The binder covers a patch of a Chromobacterium phosphohydrolase where largely nonpolar helical surface lies beside a loop carrying two histidines. Nothing here is measured in the lab: the structures and the effects on binding are all computational predictions.

Target sequence: MSSTILVNSGILFDPIRPNPADIRIEDIAHALSNVCRFNGHTRQFYSVAQHSVIVSTLVPNHLALAALFHDGSEAYISDVTRPVKPYLEGYACIEQRIQDAIGAAFNIDPALFKHPEIARADLIALATERRDLMPNHPAPWPCLAGLSPLPHAIHAVGPETARAMFIGAYEMLLAERSAA

Starting minibinder: SRDELVKEIEEKLKGFPKYHKIFEELKKEIDNSLQLVFVFLFEVLKDAEDNGDDDDDEEVIAALIDILKDLAKKNR

Here is the predicted structure of the unmutated complex.
């Protein structure tokens, strides 16, 4: 039985047995810019691509490329809401294999995707996104305890702008890595 | 480099004194080049929505994206 999916570039990508040679920056940027954060429940469209760019700006330079791709598997398998994910046997393993393939494709140590500084940056982004993009609710989110959101508001952008920002961040970070 | 990025952005902002002022304030606060560019882009987008100034915003946004593309080419 074929486990491949057709991606925007025309490649037949296998999310179960991912091949790094089949991973393209253009496919990731296209898909992530069309994947909604918060399962689409933000007050306006807000993408994983824009989230990923924000997170990449909140870590030291040597982690920034890994931060940009930390949700990269969502380009291929989308995201499952956090309360549901533990009930899906095998999902985390598939997620990890795709992240490993992304690391291989872009010469990123896949251990960096789970680096504590990236995890912290992700939570700062989450706190900011809640403040700026989610409906108001008085209940605190425990994972955000003790975190301050960014001083500057997030202005959600559409898919075309988010894709350009993701590719732009990638190209800038790739050039900086080569110069170092 | 940060200095090259800042110079290129400032050149593009010569026709847009409001956005040049915003950029100067952010440049003082933000040392990281990637953060500076994207925080500035978000401020331009916010200002556009708040004030309804469509033409200048689109030109500045397009210019910032072009700068990112040009920097990537120069560093290849």
């Amino acid at each position: 039985m074929s486990s491949t999916i057709l991606v925007n570039s025309g490649i037949l990508f296998d999310p179960i047995r991912p091949n790094p040679a089949d991973i393209r920056i253009e496919d990731i940027a296209h898909a992530l810019s069309n994947v909604c954060r918060f399962n689409g429940h933000t007050r306006q469209f807000y993408s994983v691509a824009q989230h990923s760019v924000i997170v990449s700006t909140l870590v030291p330079n040597h982690l920034a490329l890994a931060a940009l791709f930390h949700d990269g598997s969502e380009a291929y398998i989308s995201d499952v809401t956090r309360p549901v994910k533990p009930y899906l046997e095998g999902y985390a393993c598939i997620e990890q294999r795709i992240q490993d393939a992304i690391g291989a494709a872009f010469n990123i140590d896949p251990a960096l995707f789970k680096h504590p500084e990236i995890a912290r940056a992700d939570l700062i982004a989450l706190a900011t996104e809640r403040r700026d993009l989610m409906p108001n609710h008085p209940a605190p989110w425990p994972c955000l305890a003790g975190l301050s959101p960014l001083p500057h508001a997030i202005h959600a952008v559409g898919p075309e702008t988010a894709r350009a920002m993701f590719i732009g961040a990638y190209e800038m970070l790739l050039a900086e890595r080569s110069a170092a | 480099s940060r200095d090259e990025l800042v110079k290129e952005i400032e050149e593009k902002l010569k026709g847009f004194p409001k956005y040049h002022k915003i950029f100067e304030e952010l440049k003082k606060e933000i040392d990281n080049s990637l953060q500076l560019v994207f925080v500035f882009l978000f401020e331009v987008l916010k200002d556009a929505e708040d004030n309804g100034d469509d033409d200048d915003d689109e030109e500045v946004i397009a210019a910032l994206i072009d700068i990112l593309k040009d920097l990537a080419k120069k560093n290849r």

At the start, binder L34, F38 and L41 lie against the target helices, around V53, T57, M165, A169 and M172. Binder E29 and E49 hydrogen-bond to the loop's H152 and H155, respectively. Each design makes replacements in the template, meaning the best binder so far, and is compared with it.

## Design 1

Replacing N with S at position 32 and N with I at position 75 leaves predicted affinity about unchanged. Binder S32 only grazes target N61, and I75 rests on target A175 as the asparagine did. Neither is kept.

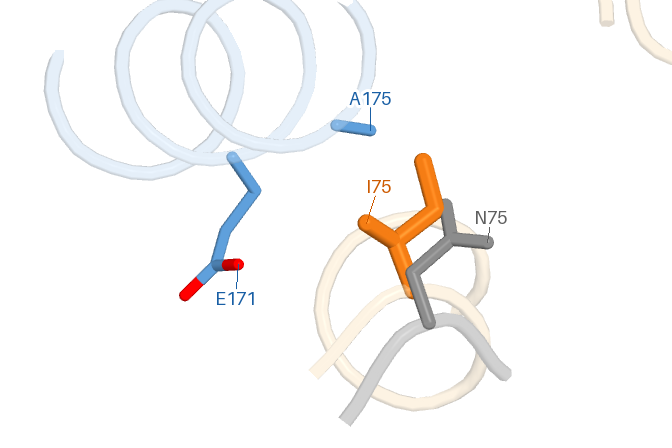
N to I at 75 near target E171 and A175, with the old binder overlaid on the new pose (old side chain gray, new orange, target blue). Throughout, dashed lines are the polar contacts of just the one model drawn; only those that persist from model to model count as bonds in the text.

## Design 2

F to N at position 42 is predicted to bind better. The phenylalanine, on binder helix 3, packed against target Q50, I54 and M165, whereas the asparagine hydrogen-bonds to the backbone of target H155. A small amide probably suits the loop's exposed backbone better than a bulky ring. This becomes the template.

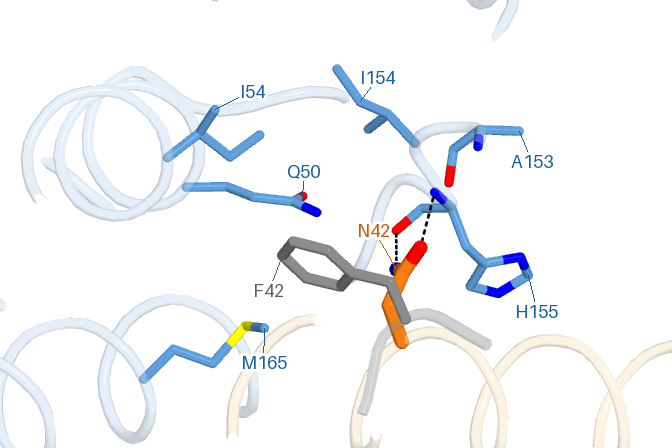
F to N at 42, with target Q50, I54, H155 and M165.

## Design 3

With E to D at position 49, predicted affinity increases. Both acids pack and hydrogen-bond against target H155, so the shorter one may simply hold that geometry with less flexibility. Binder E29 also recovers its bond to target H152. D49 stays.

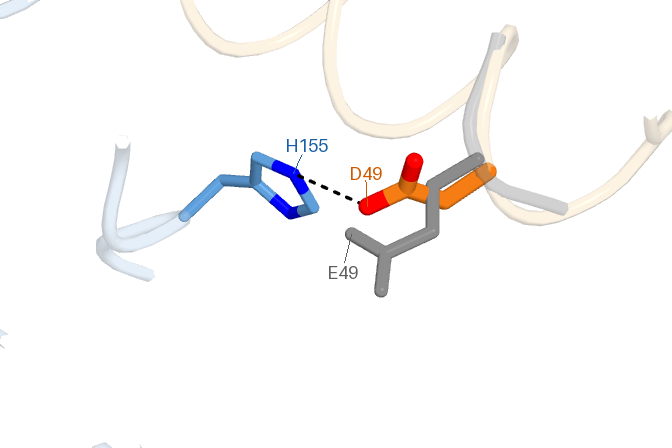
E to D at 49, beside target H155.

## Design 4

L to I at position 26 plus E to V at position 29 scores far below the template. No reliable complex emerges. In the template, L26 grazes target H152 and E29 hydrogen-bonds to it. Two beta-branched residues could unsettle binder helix 2, but their effects cannot be separated.

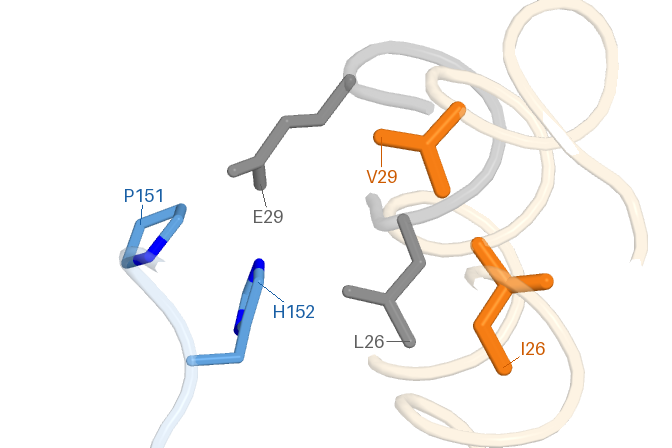
L to I at 26 and E to V at 29, overlaid on the earlier pose near target P151 and H152.

## Design 5

D to E at position 49 with L to I at position 71 is predicted to bind worse. Binder I71 adds target E171 to the leucine's M172 contact. E49 still bonds to target H155, but binder E29, N42 and K46 lose contacts with the loop histidines. Undoing design 3 is a plausible cause, and the pair is dropped.

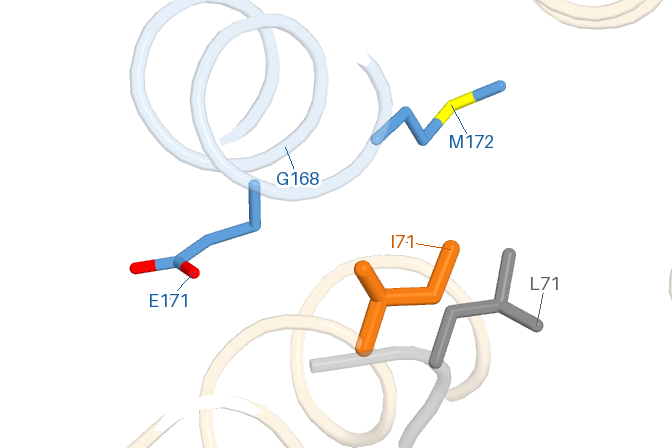
L to I at 71 near target E171 and M172, with the old binder overlaid on the new pose.

## Design 6

Predicted affinity decreases with S to G at position 33. The serine's light touch on target M172 disappears, and binder L34 loses target S56. Glycine may loosen the start of helix 3, so serine stays.

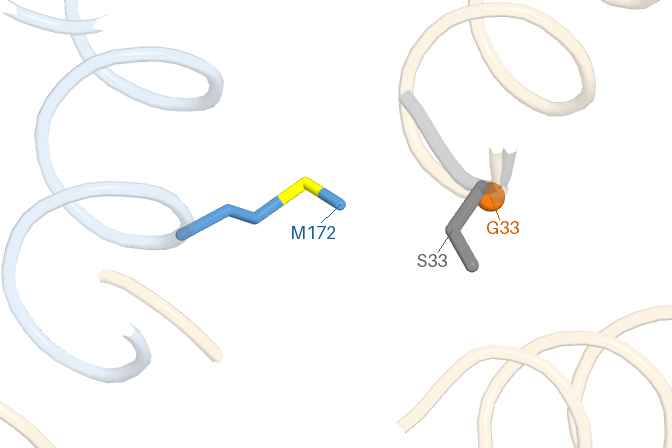
S to G at 33, near target M172.

## Design 7

F to I at position 38 scores far below the template. The model cannot place this binder reliably. The ring had spanned target V53, M165 and A169, and a shorter, branched side chain probably cannot fill that hydrophobic space.

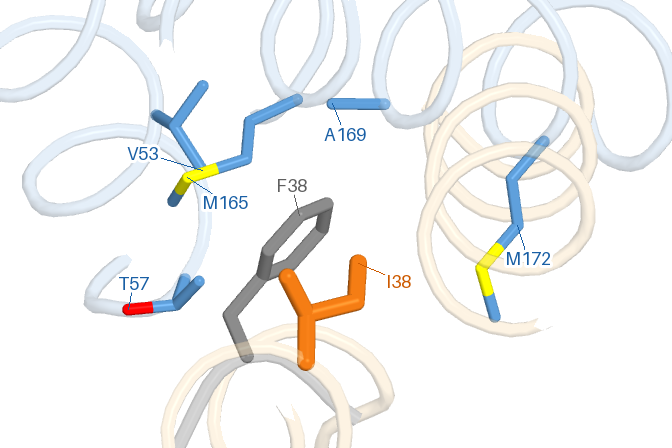
F to I at 38, overlaid on the earlier pose among target V53, M165 and A169.

## Design 8

Combining N to S at position 32 with I to F at position 65 gives a large increase in predicted affinity. Loop residue 32 remains peripheral. On binder helix 4, I65 hardly reached target A164, while F65 covers T161, A164 and M165. That extra burial is a plausible explanation, though the replacements come together. Both carry forward.

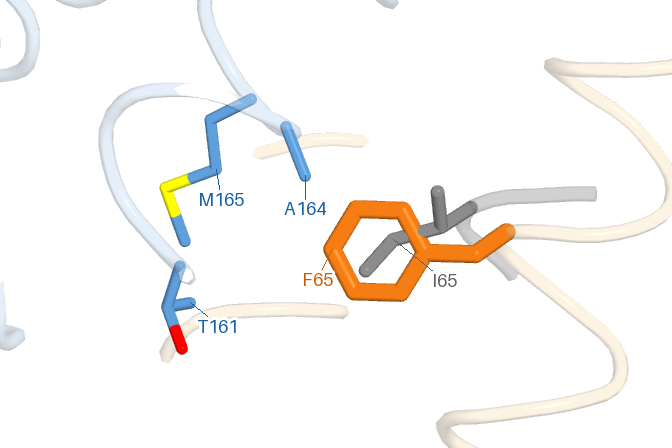
I to F at 65, against target T161, A164 and M165.

## Design 9

Q to A at position 35 and D to G at position 53 together score above the template. Alanine makes less contact with target T57 than glutamine did, and binder position 53, in a loop, has no lasting contact either way. New hydrogen bonds join binder S33 to target E176 and binder N42 to the backbone of target A153, perhaps because the binder settles differently. Both replacements are kept.

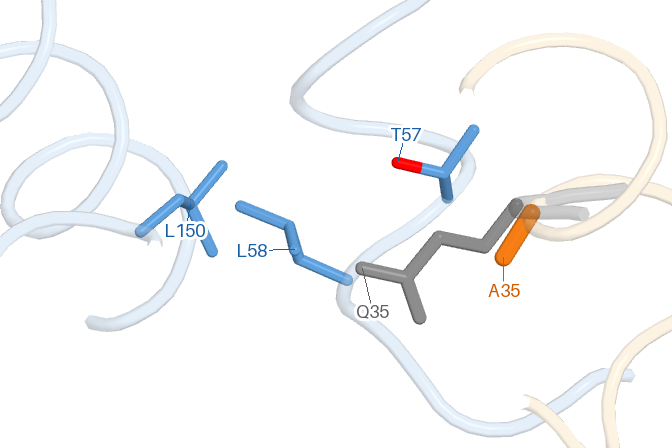
Q to A at 35, near target T57, L58 and L150.

## Design 10

The binder is predicted to bind worse with L to D at position 45 and N to S at position 75. D45 gains a hydrogen bond to target H155, which leucine only brushed. However, S75 loses the asparagine's bonds to target E171, and the two bonds gained in design 9 vanish. Those losses may outweigh the gain, and the template stands.

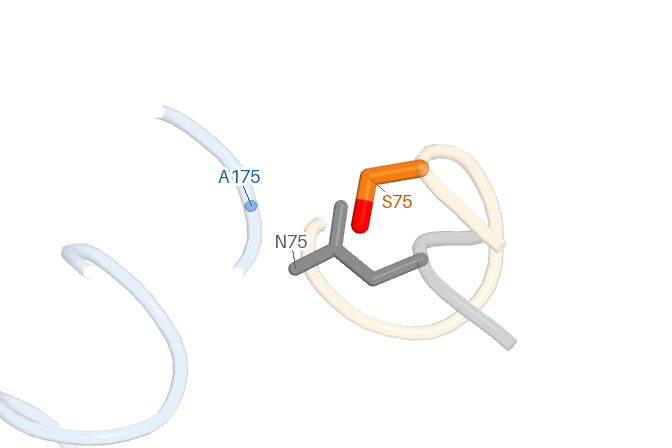
N to S at 75 near target A175, with the old binder overlaid on the new pose.

## Design 11

F to E at position 38 plus D to E at position 49 sharply decreases predicted affinity. No dependable pose results. Glutamate at 38 would put a charge where the ring met target V53, M165, G168 and A169, probably a greater cost than lengthening the acid beside target H155.

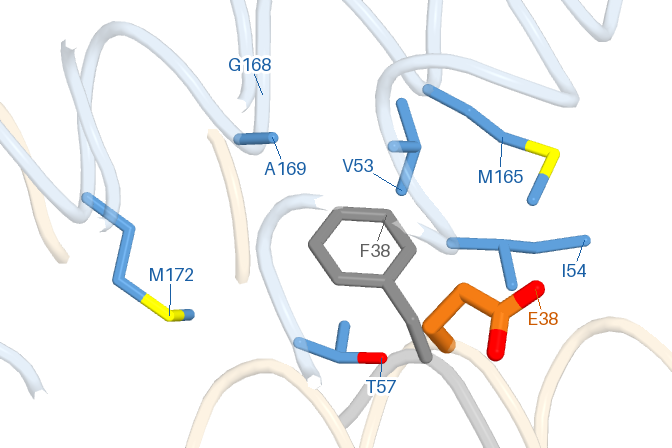
F to E at 38, with target V53, M165, G168 and A169.

## Design 12

V to F at position 37 with L to I at position 71 is predicted to bind better. Both positions keep their target partners, M172 for 37 and E171 and M172 for 71. The larger ring may cover the methionine more fully, but the contacts do not settle the cause. This is the new template.

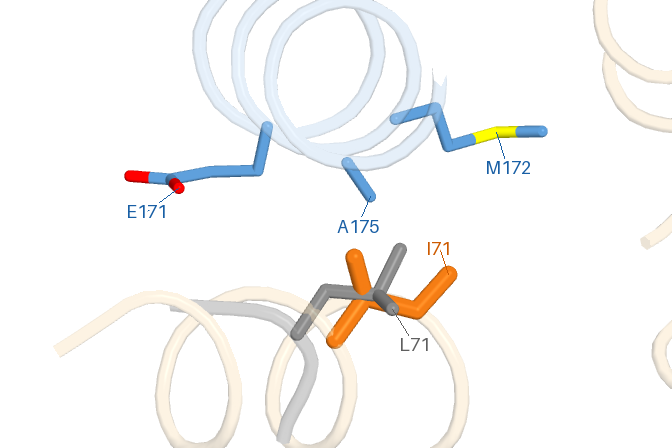
L to I at 71, with target E171, M172 and A175.

## Design 13

A to N at position 35 with F to I at position 38 scores far below the template. N35 still meets target T57. I38 touches target V53 and T57 but misses M165 and A169, and binder L41 also loses M165. This fits design 7, where isoleucine alone was costly.

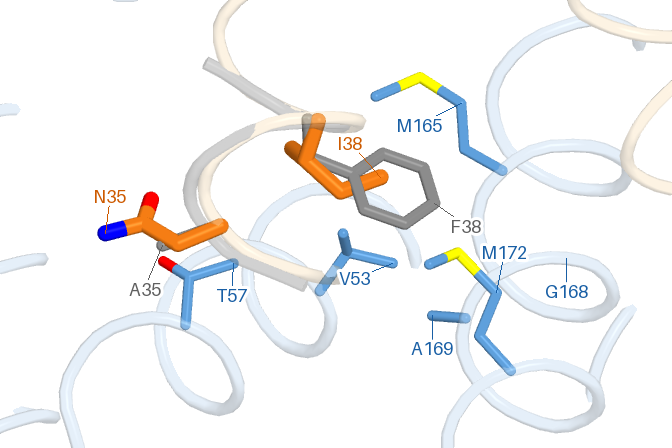
A to N at 35 and F to I at 38, near target V53, T57, M165 and A169.

## Design 14

After F to L at position 65, predicted affinity decreases steeply. Leucine holds none of the ring's contacts with target T161, A164 and M165. This single replacement supports the inference that F65 drove the gain in design 8, and phenylalanine stays.

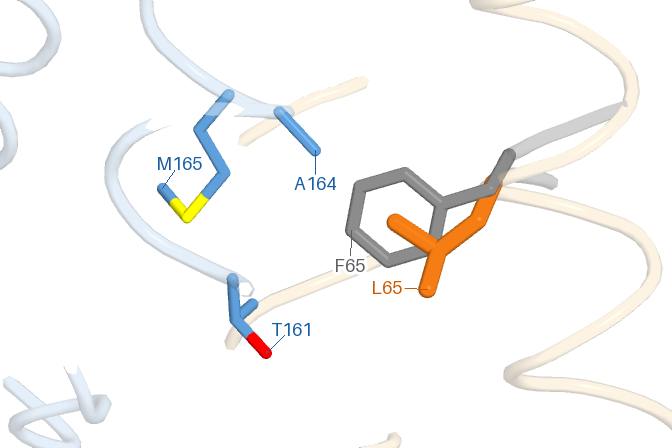
F to L at 65, with target T161, A164 and M165.

## Design 15

V to T at position 39 scores about level with the template. The two similarly shaped side chains both rest on target H152, and the hydroxyl adds no hydrogen bond to the target. Valine is retained.

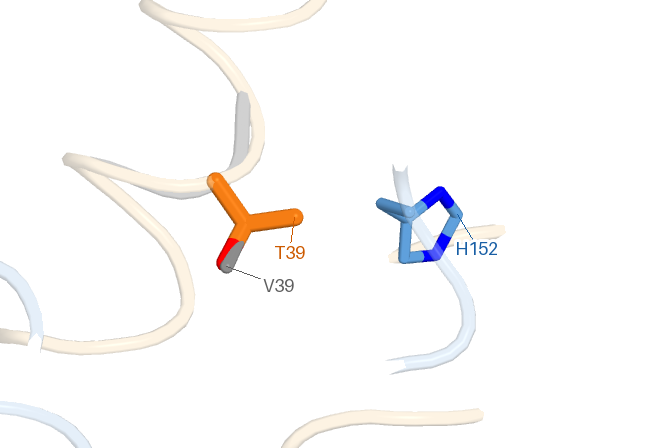
V to T at 39, beside target H152.

## Design 16

N to D at position 42 with E to D at position 43 is predicted to bind much worse. The complex cannot be modelled with confidence. Binder E43 only skimmed the loop, but N42 bonded to the backbone of target A153 and H155. Aspartate cannot donate hydrogen bonds as the amide does, which may explain the result, although it is not tested alone.

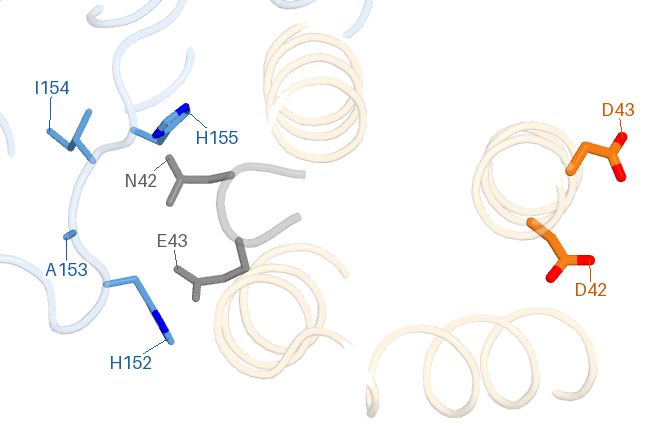
N to D at 42 and E to D at 43, overlaid on the earlier pose near target H152, A153 and H155.

## Design 17

E to M at position 29 makes little difference to predicted affinity, and the template stands. The hydrogen bond to target H152 goes with nothing in its place, so it seems dispensable. Its loss alone probably does not explain design 4.

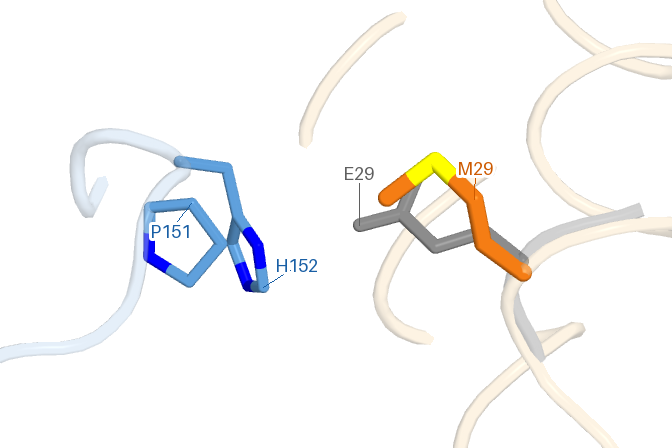
E to M at 29, near target P151 and H152.

## What the predictions favor

Design 12 is the best overall and is predicted to bind far better than the start. It carries the replacements S32, A35, F37, N42, D49, G53, F65 and I71.

Final sequence: SRDELVKEIEEKLKGFPKYHKIFEELKKEIDSSLALFFVFLNEVLKDADDNGGDDDDEEVIAALFDILKDIAKKNR

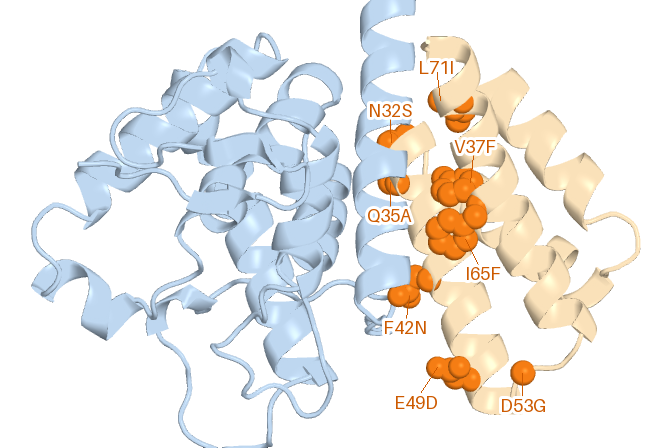
The final complex, with the target pale blue, the binder pale orange and the replaced side chains as orange spheres.

On the target helices, the predictions favor phenylalanine at binder positions 38 and 65, both reaching target M165. Binder L34, F37, L41, L68 and I71 extend the hydrophobic contact across M165 and M172, while N75 hydrogen-bonds to target E171.

At the target loop, they favor short polar side chains: an amide at binder position 42 for the backbone of A153 and H155, and aspartate at 49 for H155. Binder positions 29 and 39, facing target H152, tolerate methionine and threonine, respectively.

They argue against smaller aliphatic residues at binder positions 38 and 65 and glycine at 33. Acids at 38 or 42, and paired beta-branched residues at 26 and 29, also look risky, though that evidence comes only from double replacements.